Researcher: The target is a bacterial pyridoxamine 5'-phosphate oxidase N-terminal domain-containing protein.

Target sequence: MLSMNEVYECLKSCGTYFLATDDNGQPRVRPFGTVNIFEGKLYIQTGKSKNVSKQIQKNARVEVCASKGPEWIRVEGELVRDDRREPKVDMLEHYPDLKKMYSADDENTEVLYFKNATATFYSFTAAPKVVKF

Starting minibinder: GAFKPLDPENASVKQLRAQLPKNFKAFEKKNKAAVAAARASKKDRKKKLKGLKEIYEKAKRLKKAVENAKSKKEMKAAFKKFLHYALAMFFND

Predicted structure:
């Protein structure tokens, strides 16, 4: 998948990206590091016990920002919790150290995919490139 | 907190060496809190404690790689690996 795969590759190459959420009108931002494509959707991982998960459930609209050198990416959209076992297994296989704290069969592990998303790739040398998914 | 997810590409070797023990101490605090929670847990206590021990040991190895780095390039790469691991385990909320 040409366009979503570019978003995935960019976020993966940055290693750490920053996820912004709404906490009853207060913006909150924290580092994140998981990203994978499963069934044609872009997934990230967290835990249901975390504040970020509760914030997303109240307001699913989020934004990611990440940079690498002179380039950066923003991804805005909605995050949708996927309670199925299969996308959890997929994420844990791509990030096996997470299995030390998370399991596809526990009550805490949470994966979410982007819906109605717009990614914008920035640089100093070219017009921004926009990808929707 | 004392944990700072500094971008190693924008910090000097001196800054990274000064920050490493502070980040590791913050990591240890999170790990100790997770251990206490696991000891109080009735479900999967042994498995949780084993996982937390493995997390701590890997963090120690990654910290040591930063301490033993022989060049600026090697140190920045090692610090980035330590930072990514710590963020993934405890500092992503």
């Amino acid at each position: 998948m040409l366009s979503m795969n570019e978003v995935y590759e960019c976020l993966k190459s940055c290693g750490t990206y920053f996820l912004a959420t709404d906490d009853n009108g207060q913006p909150r931002v924290r580092p994140f590091g998981t990203v994978n494509i499963f069934e044609g959707k872009l997934y990230i991982q967290t835990g249901k016990s975390k504040n970020v998960s509760k914030q997303i459930q109240k307001n699913a609209r989020v934004e990611v920002c990440a940079s690498k050198g002179p380039e950066w990416i923003r991804v805005e959209g909605e995050l949708v919790r996927d309670d199925r076992r299969e996308p959890k297994v997929d994420m844990l296989e791509h990030y096996p150290d997470l299995k030390k704290m998370y399991s596809a069969d526990d009550e805490n592990t949470e994966v979410l995919y982007f819906k109605n998303a717009t990614a914008t790739f920035y640089s100093f040398t070219a017009a921004p490139k926009v990808v929707k998914f | 907190g004392a944990f700072k997810p500094l971008d190693p590409e924008n910090a000097s070797v001196k800054q990274l060496r000064a920050q490493l023990p502070k980040n590791f101490k913050a990591f240890e605090k999170k790990n100790k809190a997770a251990v206490a929670a696991a000891r109080a847990s009735k479900k999967d206590r042994k498995k949780k404690l084993k996982g937390l021990k493995e997390i701590y040991e890997k963090a120690k190895r990654l910290k040591k790689a930063v301490e033993n780095a022989k060049s600026k390039k090697e140190m920045k790469a090692a610090f980035k690996k330590f930072l990514h691991y710590a963020l993934a385990m405890f500092f992503n909320d």

Modeller: Every structure and effect here is predicted, and none comes from measurement.

Researcher: What does N92D do in the binder's C-terminal loop?

Modeller: Asn92 hydrogen-bonds to target Lys50. The variant is a far poorer predicted binder, so the starting design remains the template for further mutations. No reliable binding arrangement emerges. Despite the nearby lysine, this site may suit a neutral amide better than a carboxylate.

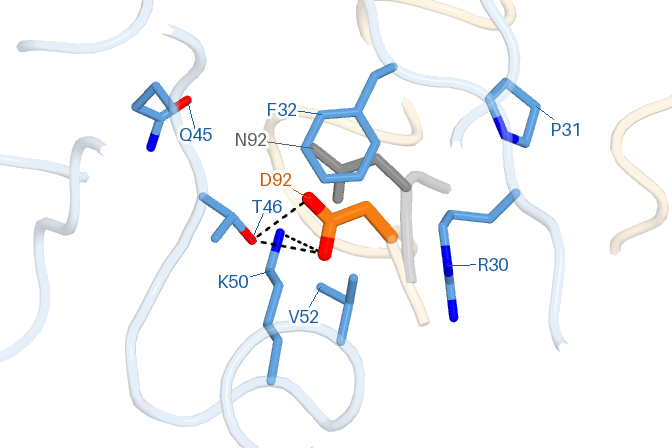
N92D near target Phe32 and Lys50, with the old side chain gray, the new one orange and target residues blue. The close-ups each come from a single predicted structure, whose polar contacts are dashed; the text goes by what most predictions agree on, which may be fewer bonds.

Researcher: And A88I, in helix 3?

Modeller: Ala88 only grazes target Leu98. The predicted effect is strongly positive, and this becomes the template. Ile88 packs against target Gly33, Thr34 and Leu98, probably filling space that alanine leaves empty. Binder His84 and Asn92 also gain contacts with target Tyr95 and Phe32, respectively.

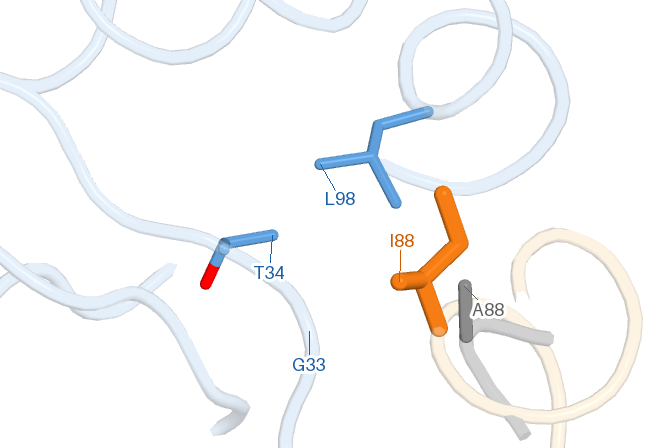
A88I beside target Gly33, Thr34 and Leu98.

Researcher: What about Y85Q with D93G?

Modeller: Tyr85, in helix 3, rests on target Asp97. The terminal Asp93 lies against target Lys50 and Asn51 and hydrogen-bonds to the backbone of Asn51 and Val52. This is a much poorer predicted binder. Both replacements make only faint contact. Losing the hydrogen bonds is a plausible cause, though either mutation could contribute.

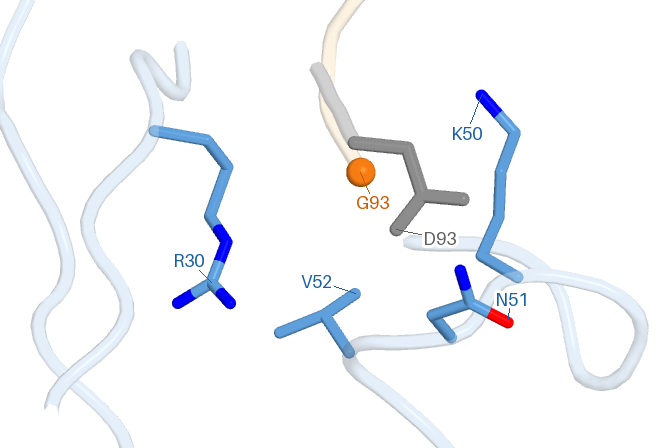
D93G near target Lys50, Asn51 and Val52.

Researcher: How do I55V and N92W fare together?

Modeller: Ile55, in helix 2, contacts target Lys100 and Met101, while Asn92 meets target Phe32 and Lys50. The predicted effect is strongly negative. Val55 keeps both partners, and Trp92 touches target Pro31 and bonds to Lys50 through its own backbone. The binder shifts, however, and its His84 loses a hydrogen bond to target Gly33. Tryptophan's bulk may cause that displacement.

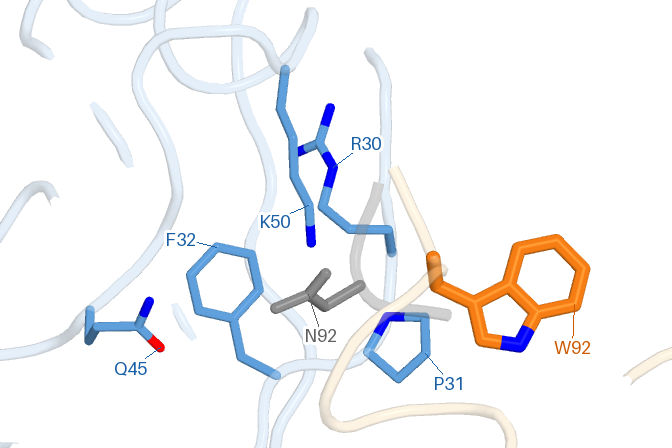
N92W with target Pro31, Phe32 and Lys50.

Researcher: Suppose I55H, Y85E and I88V are combined?

Modeller: On the target, Ile55 touches Lys100 and Met101, Tyr85 touches Asp97, and Ile88 touches Gly33, Thr34 and Leu98. The result is a far poorer predicted binder, with no dependable placement. Reduced hydrophobic packing and repulsion between binder Glu85 and target Asp97 are both possible causes.

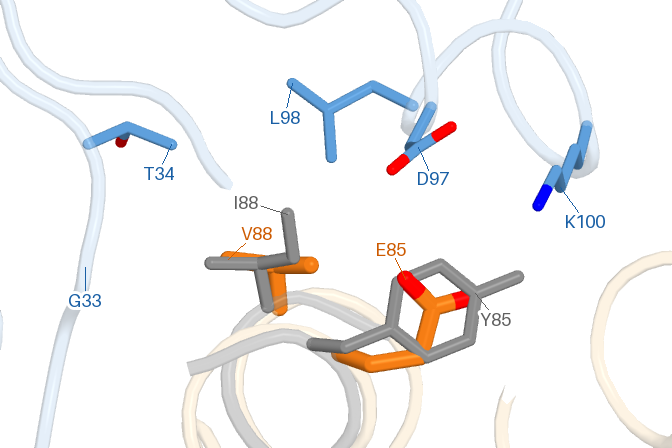
I88V and Y85E near target Thr34, Asp97 and Leu98.

Researcher: What does I55Q do alone?

Modeller: Ile55 sits against target Lys100 and Met101. The predicted effect is large and negative. Gln55 reaches both residues, so the contacts alone do not explain it. A polar amide presumably suits methionine and lysine's hydrocarbon stem less well than isoleucine does.

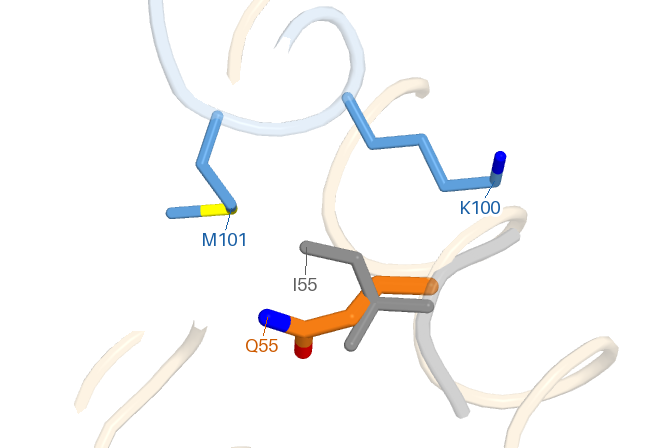
I55Q beside target Lys100 and Met101.

Researcher: And K58N with M89L?

Modeller: Lys58, in helix 2, forms a salt bridge with target Asp97. Met89, in helix 3, contacts target Asp97, Leu98 and Met101. The pair gives a poorer predicted binder. Asn58 hardly reaches Asp97, and Leu89 keeps only Leu98 and Met101. The looser hold on Asp97 probably outweighs a new salt bridge from binder Glu54 to target Lys100.

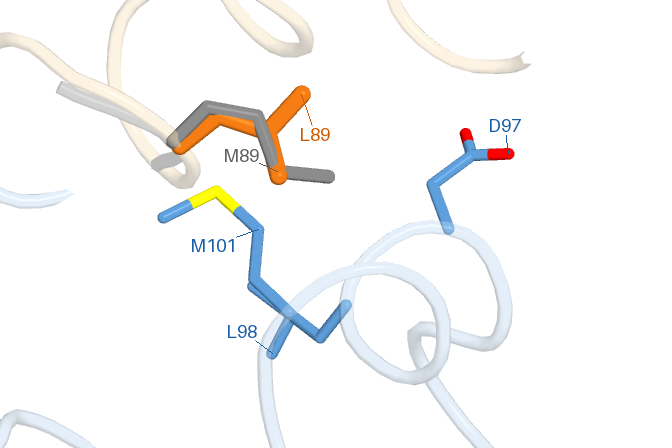
M89L with target Asp97, Leu98 and Met101.

Researcher: What happens with L87A and F91S?

Modeller: Leu87, in helix 3, covers target Thr16, Pro31 and Phe32, while loop residue Phe91 just brushes Pro31. Here the predicted effect is negative. Ala87 loses Thr16, and Ser91 makes only glancing contacts. Binder Asn92 also loses its contact with target Phe32 and its bond to Lys50, so part of the cost may be indirect.

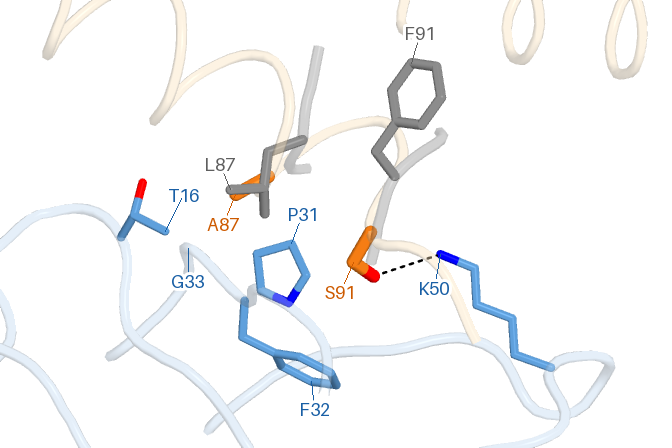
L87A and F91S near target Thr16, Pro31 and Phe32.

Researcher: How about E54K, K58E and I88V?

Modeller: Glu54, in helix 2, leans on target Lys100, Lys58 pairs with target Asp97, and Ile88 meets target Gly33, Thr34 and Leu98. This variant is a much poorer predicted binder and cannot be placed with confidence. Both charge reversals would bring like charges together, and valine may fill less space.

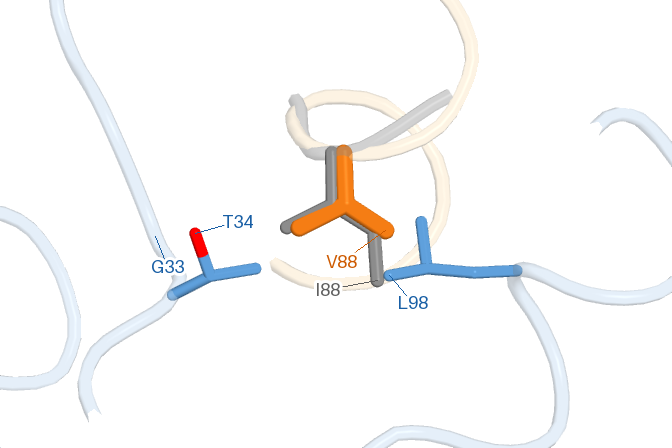
I88V beside target Gly33, Thr34 and Leu98.

Researcher: And K43L with L87P?

Modeller: Loop residue Lys43 skims target Glu107, and Leu87 contacts target Thr16, Pro31 and Phe32. Their replacement has a strongly negative predicted effect. Neither new residue holds a consistent target contact. Proline lacks a backbone amide hydrogen and may also distort helix 3.

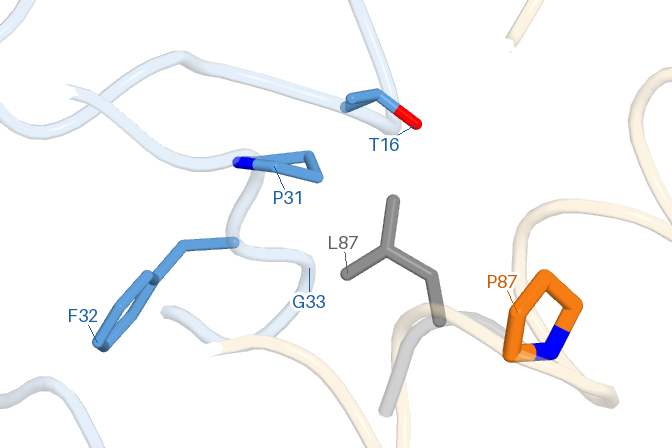
L87P with target Thr16, Pro31 and Phe32.

Researcher: What does Y85F do?

Modeller: Tyr85 lies against target Asp97. The predicted effect is about neutral, and the template stays unchanged. Phe85 makes the same contact, suggesting that the hydroxyl is dispensable.

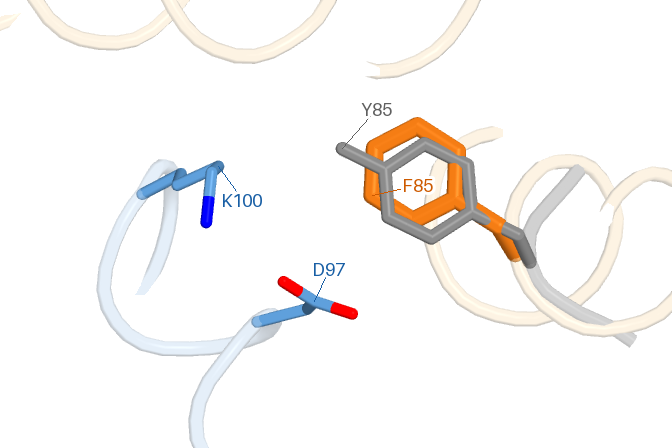
Y85F near target Asp97 and Lys100.

Researcher: What about K58H with D93V?

Modeller: Lys58 bridges to target Asp97, and Asp93 bonds to the target backbone at Asn51 and Val52. A far poorer predicted binder results, with no trustworthy model of the complex. Histidine is mostly uncharged and valine's side chain cannot hydrogen-bond, so two polar anchors are probably lost together.

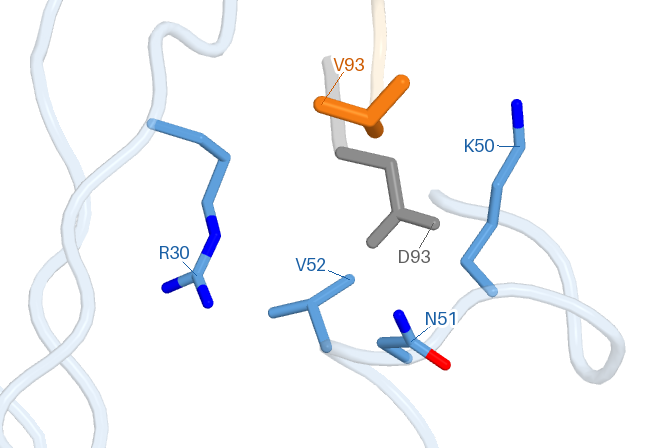
D93V beside target Lys50, Asn51 and Val52.

Researcher: And K58R, I88T and F91D?

Modeller: On the target, Lys58 pairs with Asp97, Ile88 contacts Gly33, Thr34 and Leu98, and Phe91 grazes Pro31. The predicted effect is strongly negative. Arg58 preserves the salt bridge and Asp91 stays peripheral, but Thr88 retains only Leu98, and binder Asn92 loses its bond to target Lys50. The smaller, polar residue at 88 is a likely contributor, though not tested alone.

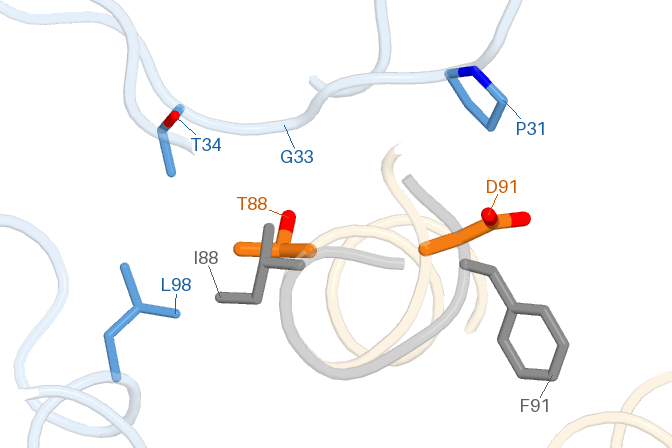
I88T and F91D near target Pro31, Gly33, Thr34 and Leu98.

Researcher: How do P5V and L83Q fare?

Modeller: Neither Pro5, in the N-terminal loop, nor Leu83, in helix 3, contacts the target consistently. The variant is a better predicted binder and becomes the template. Val5 packs against target Phe18 and Pro31, while Gln83 lightly touches target Thr16. The added hydrophobic contact could explain the gain, but the two mutations cannot be separated.

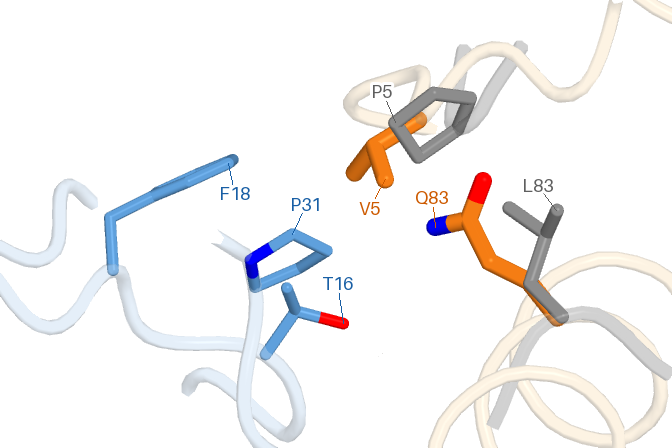
P5V and L83Q with target Thr16, Phe18 and Pro31.

Researcher: What about K80I and H84S, both in helix 3?

Modeller: Lys80 hydrogen-bonds to the backbone of target Ser13. His84 sits against target Gly15, Gly33 and Tyr95, bonding to the Gly33 backbone. This is a much poorer predicted binder. Ile80 has no lasting contact, and Ser84 only brushes target Gly15 and Thr16. Losing both bonds and the ring's packing probably accounts for it.

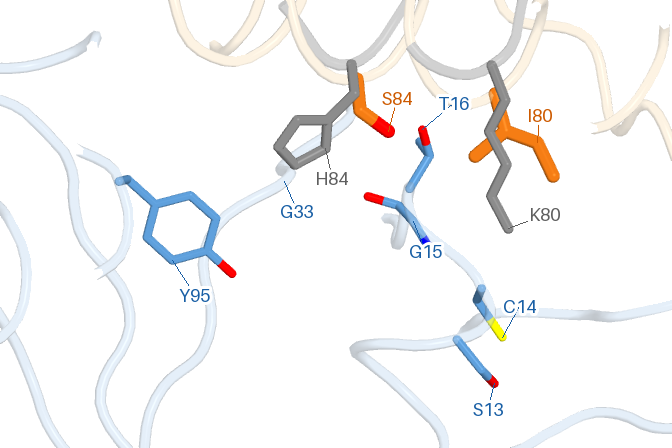
H84S and K80I near target Ser13, Gly15, Gly33 and Tyr95.

Researcher: And D93S alone?

Modeller: Asp93 contacts target Lys50 and Asn51 and bonds to the backbone of Asn51 and Val52. The predicted effect is negative. Ser93 has just a backbone-to-backbone hydrogen bond with Val52. Aspartate's carboxylate likely suits these backbone amides and the nearby lysine better.

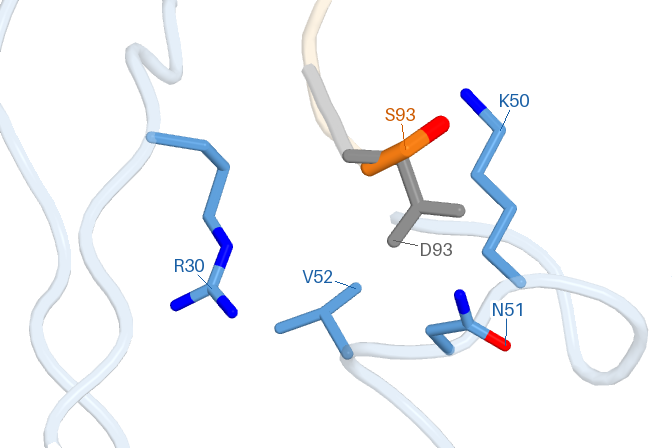
D93S beside target Lys50, Asn51 and Val52.

Researcher: What happens with E9D, Y85F and L87V?

Modeller: Loop residue Glu9 skims target Lys68 and Gly69, Tyr85 rests on target Asp97, and Leu87 contacts target Thr16 and Pro31. The predicted effect is positive, and all three enter the template. Asp9 grazes Lys68, Phe85 keeps Asp97, and Val87 packs against target Pro31 and Phe32. Binder Lys43 gains a salt bridge to target Glu107. Since Y85F alone is about neutral in the earlier template, the other mutations may matter more.

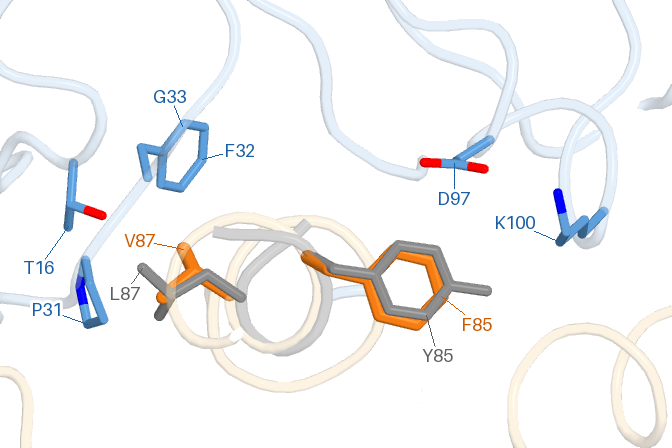
L87V and Y85F with target Pro31, Phe32 and Asp97.

Researcher: And D7L with G51Y?

Modeller: Loop residue Asp7 lightly touches target Ser67 and Gly69, and Gly51, in helix 2, scarcely reaches target Lys100. Together they make a poorer predicted binder. Tyr51 packs against Lys100, but Leu7 has no stable contact. Binder Lys43 loses its bridge to target Glu107, and binder Ile88 loses target Thr34, perhaps because the added bulk disturbs the fit.

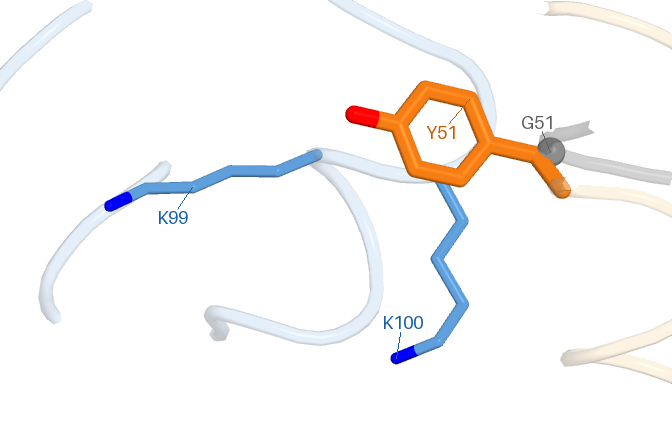
G51Y near target Lys99 and Lys100.

Researcher: Which design is best overall?

Modeller: The template carrying P5V, E9D, L83Q, Y85F, L87V and A88I is a far better predicted binder than the start, with a confidently modelled interface.

Final sequence: GAFKVLDPDNASVKQLRAQLPKNFKAFEKKNKAAVAAARASKKDRKKKLKGLKEIYEKAKRLKKAVENAKSKKEMKAAFKKFQHFAVIMFFND

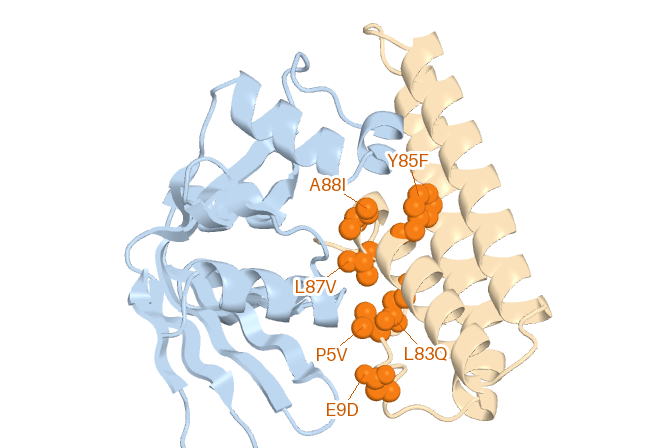
The final complex, with the target pale blue, the binder pale orange and side chains that differ from the start as orange spheres.

Researcher: What does this target want from a binder?

Modeller: The predictions favor a hydrophobic center. The clearest evidence is for binder Ile88, against target Gly33, Thr34 and Leu98, and binder Ile55, against target Lys100 and Met101. Binder Met89 packs alongside, and either tyrosine or phenylalanine serves at 85. Binder Val5 and Val87 cover the target's Phe18, Pro31 and Phe32 patch, though their support comes only from combined mutations.

Around that center, the predictions favor specific polar partners: binder Asn92 for target Lys50, and binder Asp93 for the target backbone at Asn51 and Val52. Combined mutations also suggest keeping a positive charge at binder position 58 for target Asp97, and binder Lys80 and His84 for the target backbone at Ser13 and Gly33.

They argue against shrinking residue 88, placing polar side chains at 55 or 88, putting an acid or a bulky ring at 92, and replacing the aspartate at 93. Proline in helix 3 and like charges facing target Asp97 or Lys100 also appear only in much poorer predicted binders.